Engineer: The target is a HIT domain-containing protein from Hyphomicrobiales, possibly a single domain of it. The site is a mostly helical surface with a few adjoining loop residues, and the binder is an 87-residue minibinder.

Target sequence: MFTLDPRLQADSTEVCTLDNVQVRLMNDARYWWLVLVPEVKDAVEWHHLEPDMQHRLFDLAAHSAGIVEELAAADKMNIAALGNMVRQLHVHVIARHEGDAAWPGPVWGVGESLDYEVPIRATRTQSLQALLQVR

Starting binder: MKKSKEQKKEIKDLEEQKKEVKNLIKARRKANEKLGDPEYDKKLDELGKKFEKVFKEAVYDDGLTDEEFEKKADELFDIQKKIIHLQ

Co-folded model of the target and the binder:
């Protein structure tokens, strides 16, 4: 049985689930920052997934990146799977802007997260829900 | 009259919201291109114009009380939600 890692659950808000991959918005208003979590028990690494699931995760990462790029008017997209702290497999999809808080470095460990105001998080999640379902 | 301290703080958020709404409209229009529904694009344009009108009222009318300003801010979120859910 798949169970979402407590830290991922605490640090993000659910957007939707597509093809057994949860799409979540990280709770840091500085960025349009998604994590994609394949709903596979004990999944740790992308290359350990069944080939079908590897491909679905890749396709969803690309699809999500295109949508986030448009919604955020991004200068660049970052896609990464880093799991040294949270071992459960999750793929980051992050819109970047020149001059954002961590630019030009990766977002990890830079500054303090900024809490979303409730209406702003709601509209971002709803926009993502509406656009991610168009495939 | 002059924008209150609280209104000035919220105006920064409204400016960011305006950018997000413009990007949302662009994304929705692009998604609709394959369907080719001219009524969808017309409705989207009407909502965008309404958003701009209410935004200007909220930001540039220095005579608004805080209650009147918040009502305009609420209206902006309502319009944004209509754009998100437009069929």
């Amino acid at each position: 049985m798949f169970t979402l890692d407590p830290r991922l659950q605490a640090d993000s808000t659910e957007v939707c689930t597509l093809d057994n991959v949860q799409v979540r918005l990280m709770n840091d208003a500085r960025y349009w920052w998604l994590v994609l979590v394949p709903e596979v028990k004990d999944a740790v690494e992308w290359h350990h997934l069944e080939p079908d699931m590897q491909h679905r995760l890749f396709d969803l990462a690309a699809h999500s990146a295109g949508i986030v790029e448009e919604l955020a008017a991004a200068d660049k997209m970052n896609i990464a799977a880093l799991g040294n702290m949270v071992r459960q497999l999750h793929v980051h999809v992050i819109a970047r802007h020149e001059g954002d808080a961590a630019w030009p470095g990766p977002v990890w460990g830079v500054g303090e997260s900024l809490d979303y105001e409730v209406p702003i998080r709601a509209t971002r999640t709803q926009s993502l829900q509406a656009l991610l379902q168009v495939r | 009259m002059k924008k209150s301290k609280e209104q000035k703080k919220e105006i920064k958020d409204l400016e960011e919201q305006k950018k997000e709404v413009k990007n949302l409209i662009k994304a929705r229009r692009k998604a609709n291109e394959k369907l080719g529904d001219p009524e969808y694009d017309k409705k989207l344009d009407e909502l965008g114009k309404k958003f701009e009108k209410v935004f200007k009222e909220a930001v540039y009318d220095d005579g608004l009380t805080d209650e009147e300003f918040e009502k305009k801010a609420d209206e902006l979120f309502d319009i944004q939600k209509k754009i998100i859910h437009l069929q």

Analyst: Every structure and binding call here comes from prediction, with nothing measured. Binder helix 1 lies against target W32, E70, L71, R124 and L131, while helix 3 meets the target helix from P119 to S127. Each design makes one swap in the parent, the best binder so far, and is compared with it.

Engineer: What does K26E, in helix 1, do to binding?

Analyst: Predicted binding becomes much weaker. Binder K26 only grazes target E70, yet with glutamate there the design has no reliable pose. Repulsion between the two acids is a plausible cause.

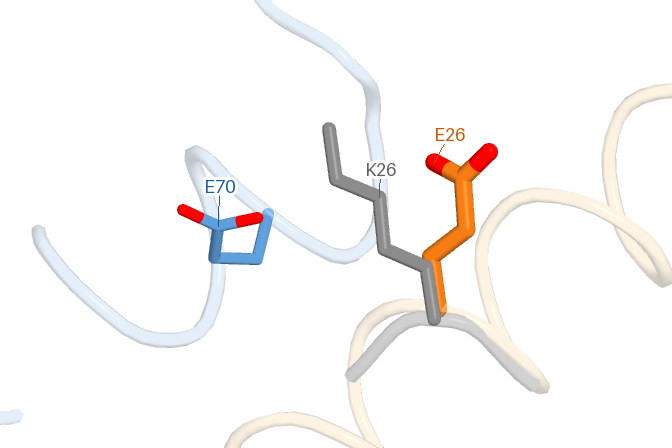
K26E beside target E70, with the old side chain gray, the new one orange and target residues blue. These views use one predicted model apiece and draw its polar contacts as dashes; some don't hold up in repeat predictions, and the text doesn't count them.

Engineer: Does Q80R, in helix 3, damage the interface?

Analyst: Yes, binding is expected to suffer badly. Binder Q80 rests against target T123, whereas the arginine design cannot be placed with confidence. A longer, charged side chain may not fit there.

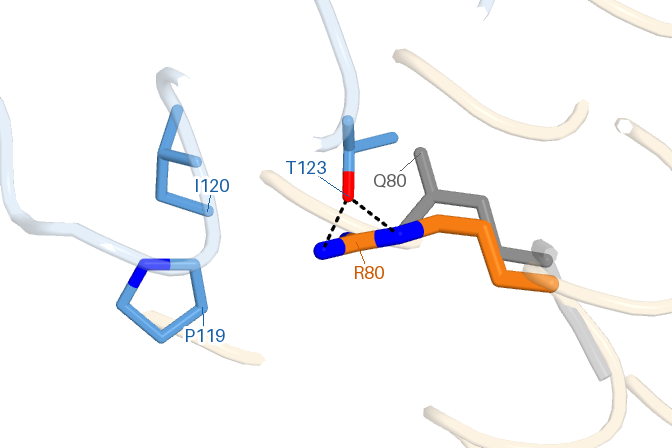
Q80R with target P119, I120 and T123.

Engineer: Could E20Y, in helix 1, boost affinity?

Analyst: No, predicted affinity falls sharply. Binder E20 lies against target W32 and forms a salt bridge with target R124. Tyrosine gives no dependable pose, perhaps because it removes the charge and adds a bulky ring.

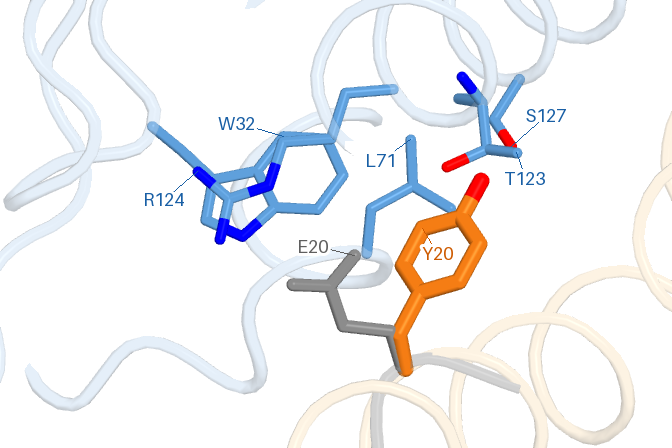
E20Y laid onto the parent's pose, with target W32, L71, T123, R124 and S127.

Engineer: What's the verdict on L24R, one turn along?

Analyst: Unfavorable, with far weaker predicted binding. Binder L24 makes a hydrophobic contact with target L71, and the arginine design finds no convincing placement. Burying a charge against leucine is probably costly.

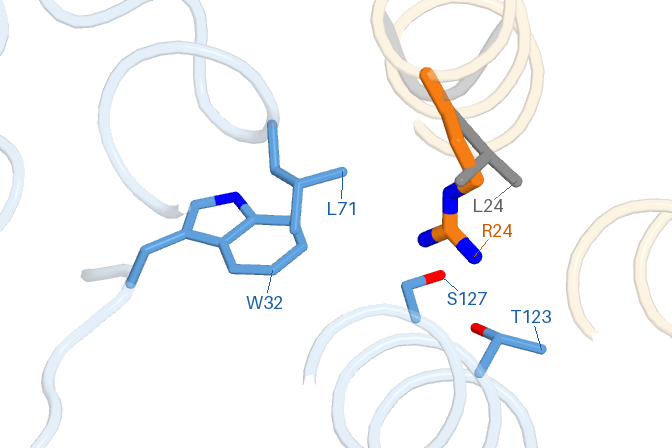
L24R laid onto the parent's pose, with target W32, L71, T123 and S127.

Engineer: What consequence does I84A have?

Analyst: Modelled binding weakens greatly. From helix 3, binder I84 sits across target T123, Q126 and S127. Alanine is presumably too short to cover that patch, and the pose becomes uncertain.

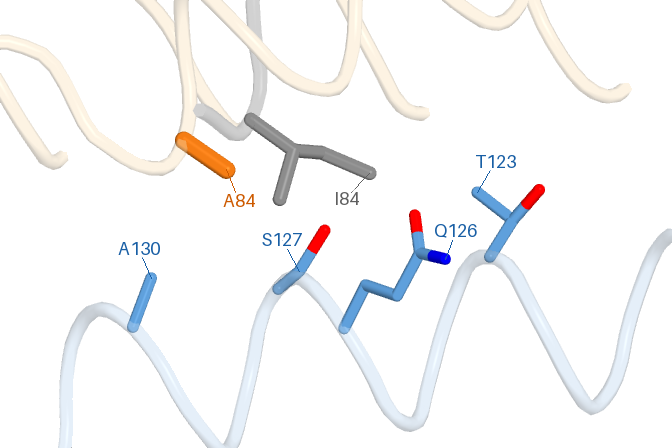
I84A with target T123, Q126, S127 and A130.

Engineer: Can you tell me whether F77Q, also in helix 3, harms the interface?

Analyst: Yes, predicted binding suffers. The ring of binder F77 covers target P119, I120 and T123, while glutamine only brushes P119 and T123. Binder E20 also loses contact with target W32. A polar amide seems a poor match for this largely nonpolar patch.

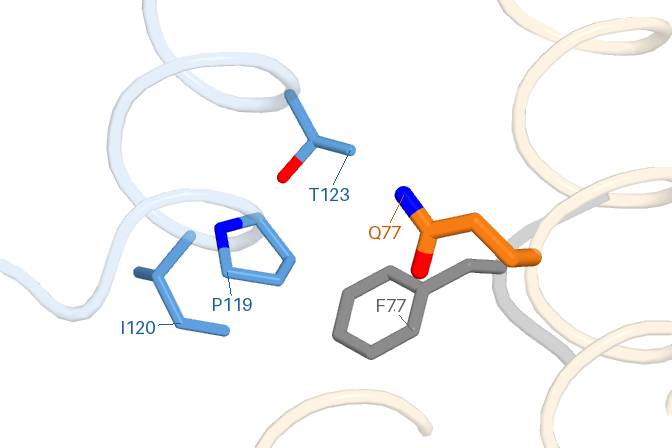
F77Q with target P119, I120 and T123.

Engineer: Could I11V, in helix 1, strengthen binding?

Analyst: Yes, it is predicted to, and this design becomes the parent. Neither isoleucine nor the smaller valine keeps a consistent contact with the target, so the contacts don't explain the gain.

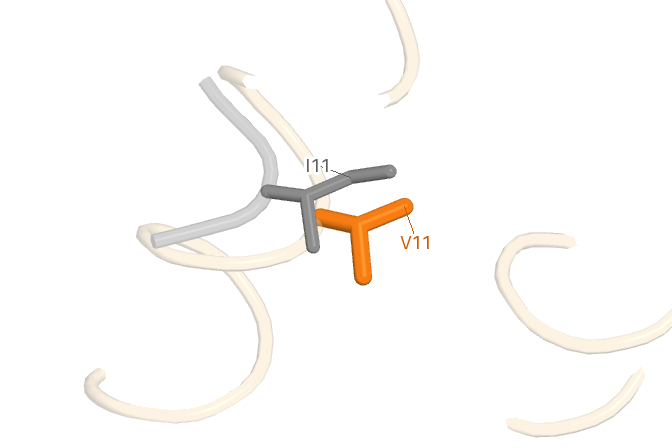
I11V, with no target residue close enough to be drawn.

Engineer: What's the call on F77K?

Analyst: Unfavorable: computed binding is far weaker. The binder's phenylalanine lies over target P119, I120 and T123, but lysine leaves no trustworthy pose. A charge probably suits that surface even less than a neutral amide does.

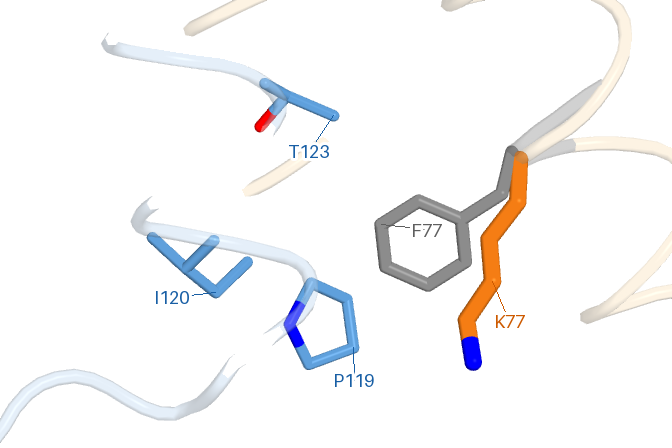
F77K laid onto the parent's pose, with target P119, I120 and T123.

Engineer: How does L24Q affect binding?

Analyst: It becomes much weaker in the prediction. Binder L24 meets target L71, and with glutamine the design has no settled placement. Since both a neutral polar residue and arginine do poorly, leucine's hydrophobic character appears to matter.

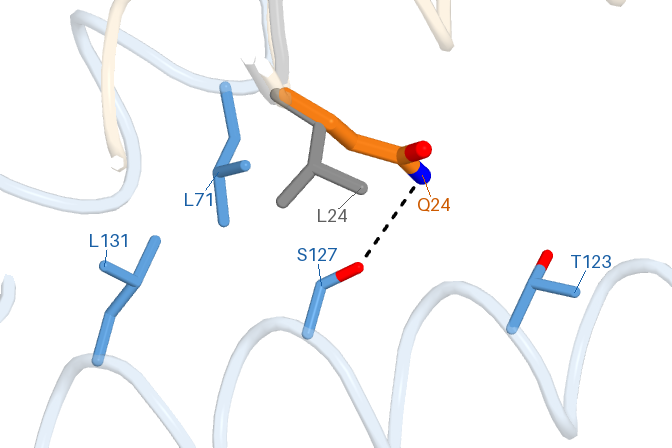
L24Q with target L71, T123, S127 and L131.

Engineer: Does K30I, in helix 1, hurt the interface?

Analyst: Yes, binding is expected to weaken. Binder K30 forms a salt bridge with target E70, whereas isoleucine meets target L131 and the pose shifts. Binder L24 trades target L71 for T123 and Q126, and binder E20 gains packing against target R124. Binder R28 and F77 lose target L131 and T123, respectively. The bridge may help hold helix 1 in register.

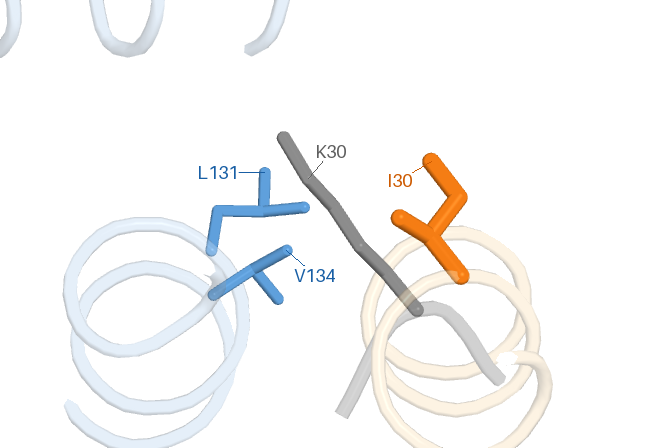
K30I with target L131 and V134, the old binder laid onto the new pose.

Engineer: Might E20D raise affinity?

Analyst: Yes, predicted affinity rises, and the swap is carried forward. In this parent, binder E20 offers only its salt bridge to target R124. Aspartate keeps the bridge and also nestles against that arginine, while binder E16 gains its own bridge to it. The shorter acid may let the charges arrange more snugly.

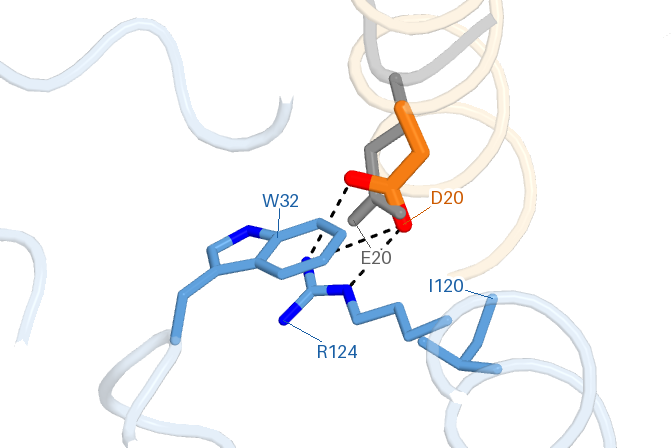
E20D with target W32, I120 and R124.

Engineer: What's the binding verdict on D13V, in helix 1?

Analyst: Favorable, with stronger predicted binding, so this is the new parent. Binder D13 presses a negative charge against target E117. Valine touches both E117 and target I120, and binder E16 also gains I120, though binder I84 loses target T123. Relieved repulsion and added nonpolar contact probably both help.

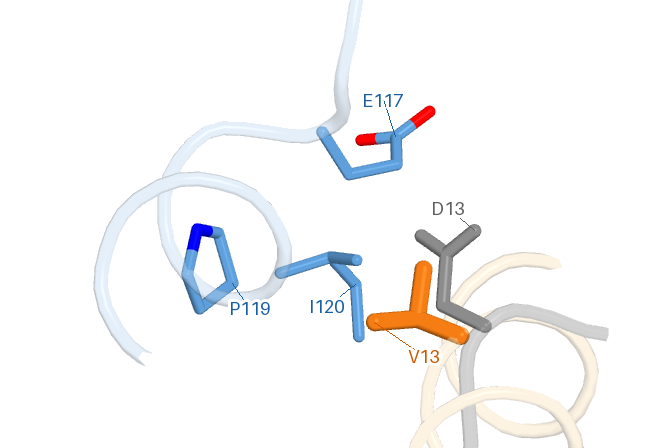
D13V with target E117, P119 and I120.

Engineer: What follows from H85K, near the end of helix 3?

Analyst: Predicted binding is essentially unchanged, and the parent stays. Binder H85 hydrogen-bonds to target Q126 in the starting design but only skims it in this parent. Lysine makes no lasting contact, so there seems little to lose.

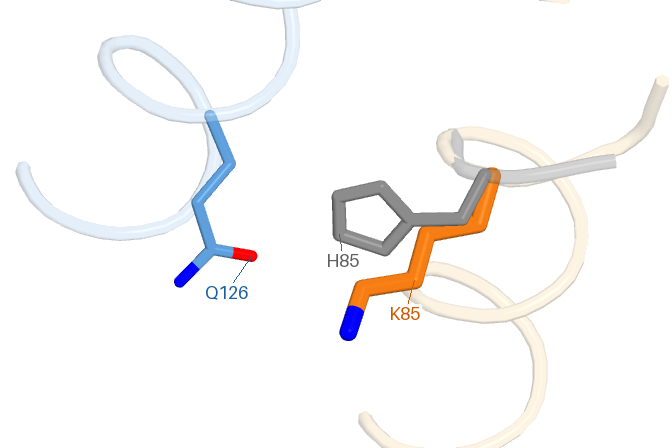
H85K with target Q126.

Engineer: Would Q17Y, in helix 1, damage the interface?

Analyst: Yes, modelled binding suffers. Binder Q17 hardly reaches target I120, while tyrosine leans on both P119 and I120. However, binder D20 loses its packing against target R124. The ring may disturb that neighboring arrangement, so added contact need not be a gain.

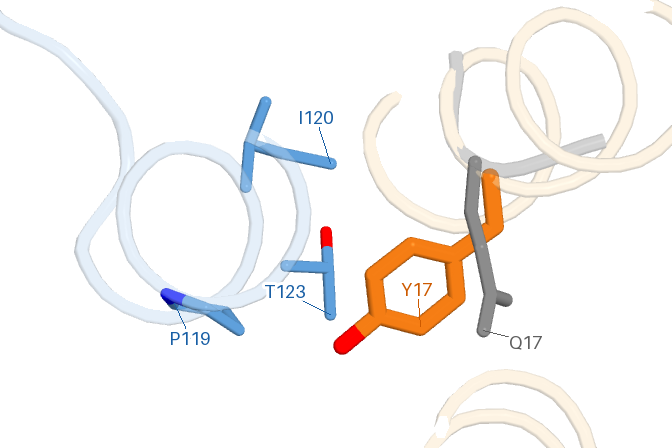
Q17Y with target P119, I120 and T123.

Engineer: Could K30M improve binding?

Analyst: No, it is predicted to reduce binding greatly. Methionine gives up the bridge to target E70 and finds no steady partner. Binder K26 takes over E70 and binder Q80 hydrogen-bonds to target T123, but binder V13, F77 and I84 lose target E117, T123 and S127, respectively. Both uncharged replacements do worse, suggesting that the charge matters at this particular position.

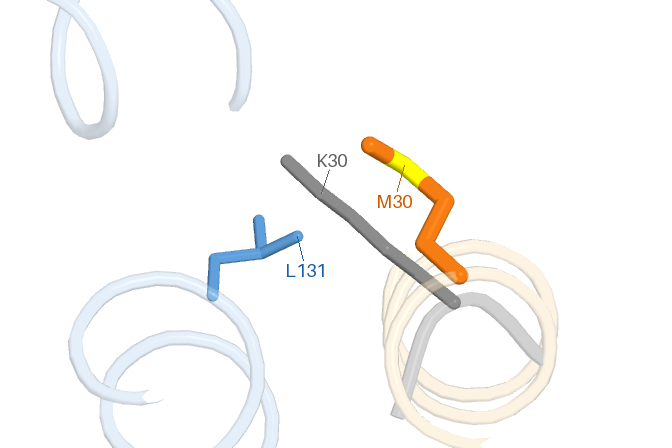
K30M with target L131, the old binder laid onto the new pose.

Engineer: And the verdict on D20V?

Analyst: Unfavorable: expected binding is far weaker. Binder D20 packs and pairs with target R124, while valine turns to target W32 and T123. Binder V13, L24 and F77 gain target P119, L131 and A122, respectively, but F77 loses target T123 and binder I84 loses target S127. The new packing apparently cannot replace the salt bridge.

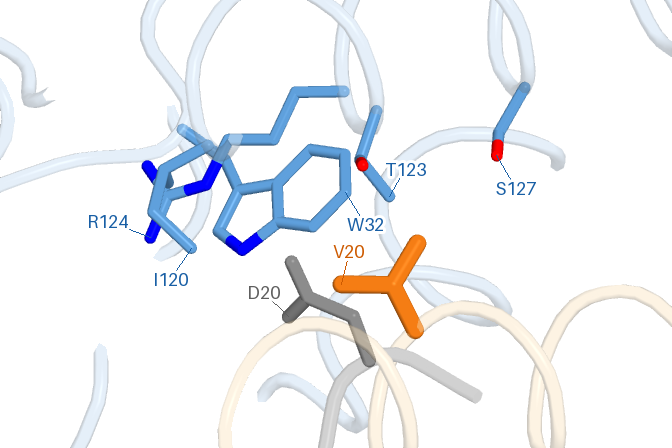
D20V with target W32, I120, T123, R124 and S127.

Engineer: What effect does F77S have?

Analyst: Predicted binding becomes weaker. In this parent, binder F77 rests on target P119 and T123, and serine holds no regular contact. It is probably too small and polar to stand in for the ring.

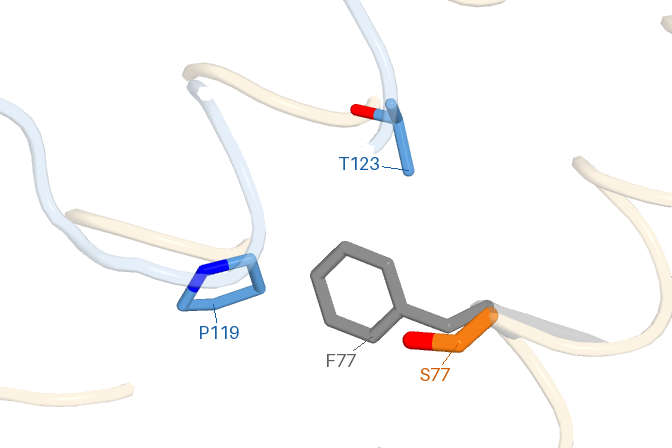
F77S with target P119 and T123.

Engineer: Does R28F, in helix 1, harm the interface?

Analyst: No, binding is predicted to hold about level, and the parent stays. Arginine and phenylalanine both lie against target L131, so arginine's carbon chain may already do that job. Binder L24 gains target S127 and binder A27 gains L131, without a clear benefit.

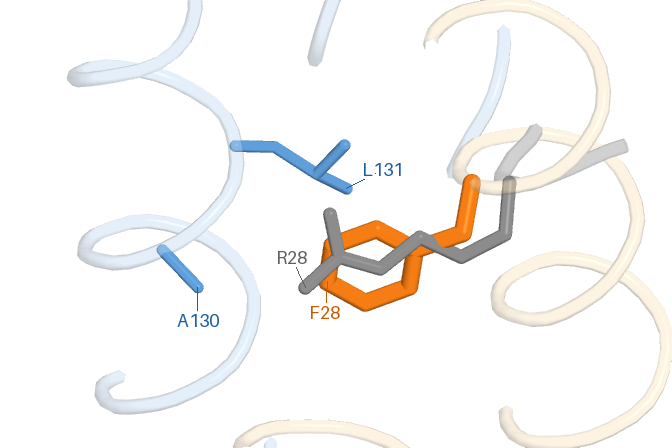
R28F with target A130 and L131.

Engineer: Which design is best overall?

Analyst: The one carrying I11V, D13V and E20D. Its predicted binding is far better than the starting binder's, and its interface is modelled with confidence.

Final binder: MKKSKEQKKEVKVLEEQKKDVKNLIKARRKANEKLGDPEYDKKLDELGKKFEKVFKEAVYDDGLTDEEFEKKADELFDIQKKIIHLQ

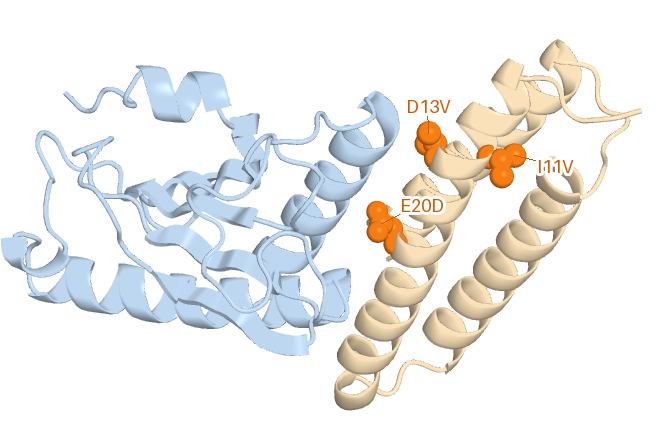
The whole final complex, with the target pale blue, the binder pale orange and the side chains that differ from the start as orange spheres.

Engineer: So what does this target want from a binder?

Analyst: The predictions favor nonpolar packing combined with well-placed salt bridges. On binder helix 1, that means an acid at position 20, preferably aspartate, joining E16 around target R124, and lysine at 30 facing target E70. They also favor leucine at 24 against target L71, whose backbone hydrogen-bonds to binder N23, and valine over aspartate at 13, beside target E117 and I120. On helix 3, they favor phenylalanine at 77 over target P119 and T123, glutamine at 80 against T123, and isoleucine at 84 across target Q126 and S127.

Binder positions 28 and 85 tolerate the swaps tried, and valine is preferred at 11 for no visible reason. The predictions argue against acids near the target's glutamates, removing the charge at 20 or 30, polar or charged residues at 24 or 77, tyrosine at 17, arginine at 80, and trimming 84 to alanine.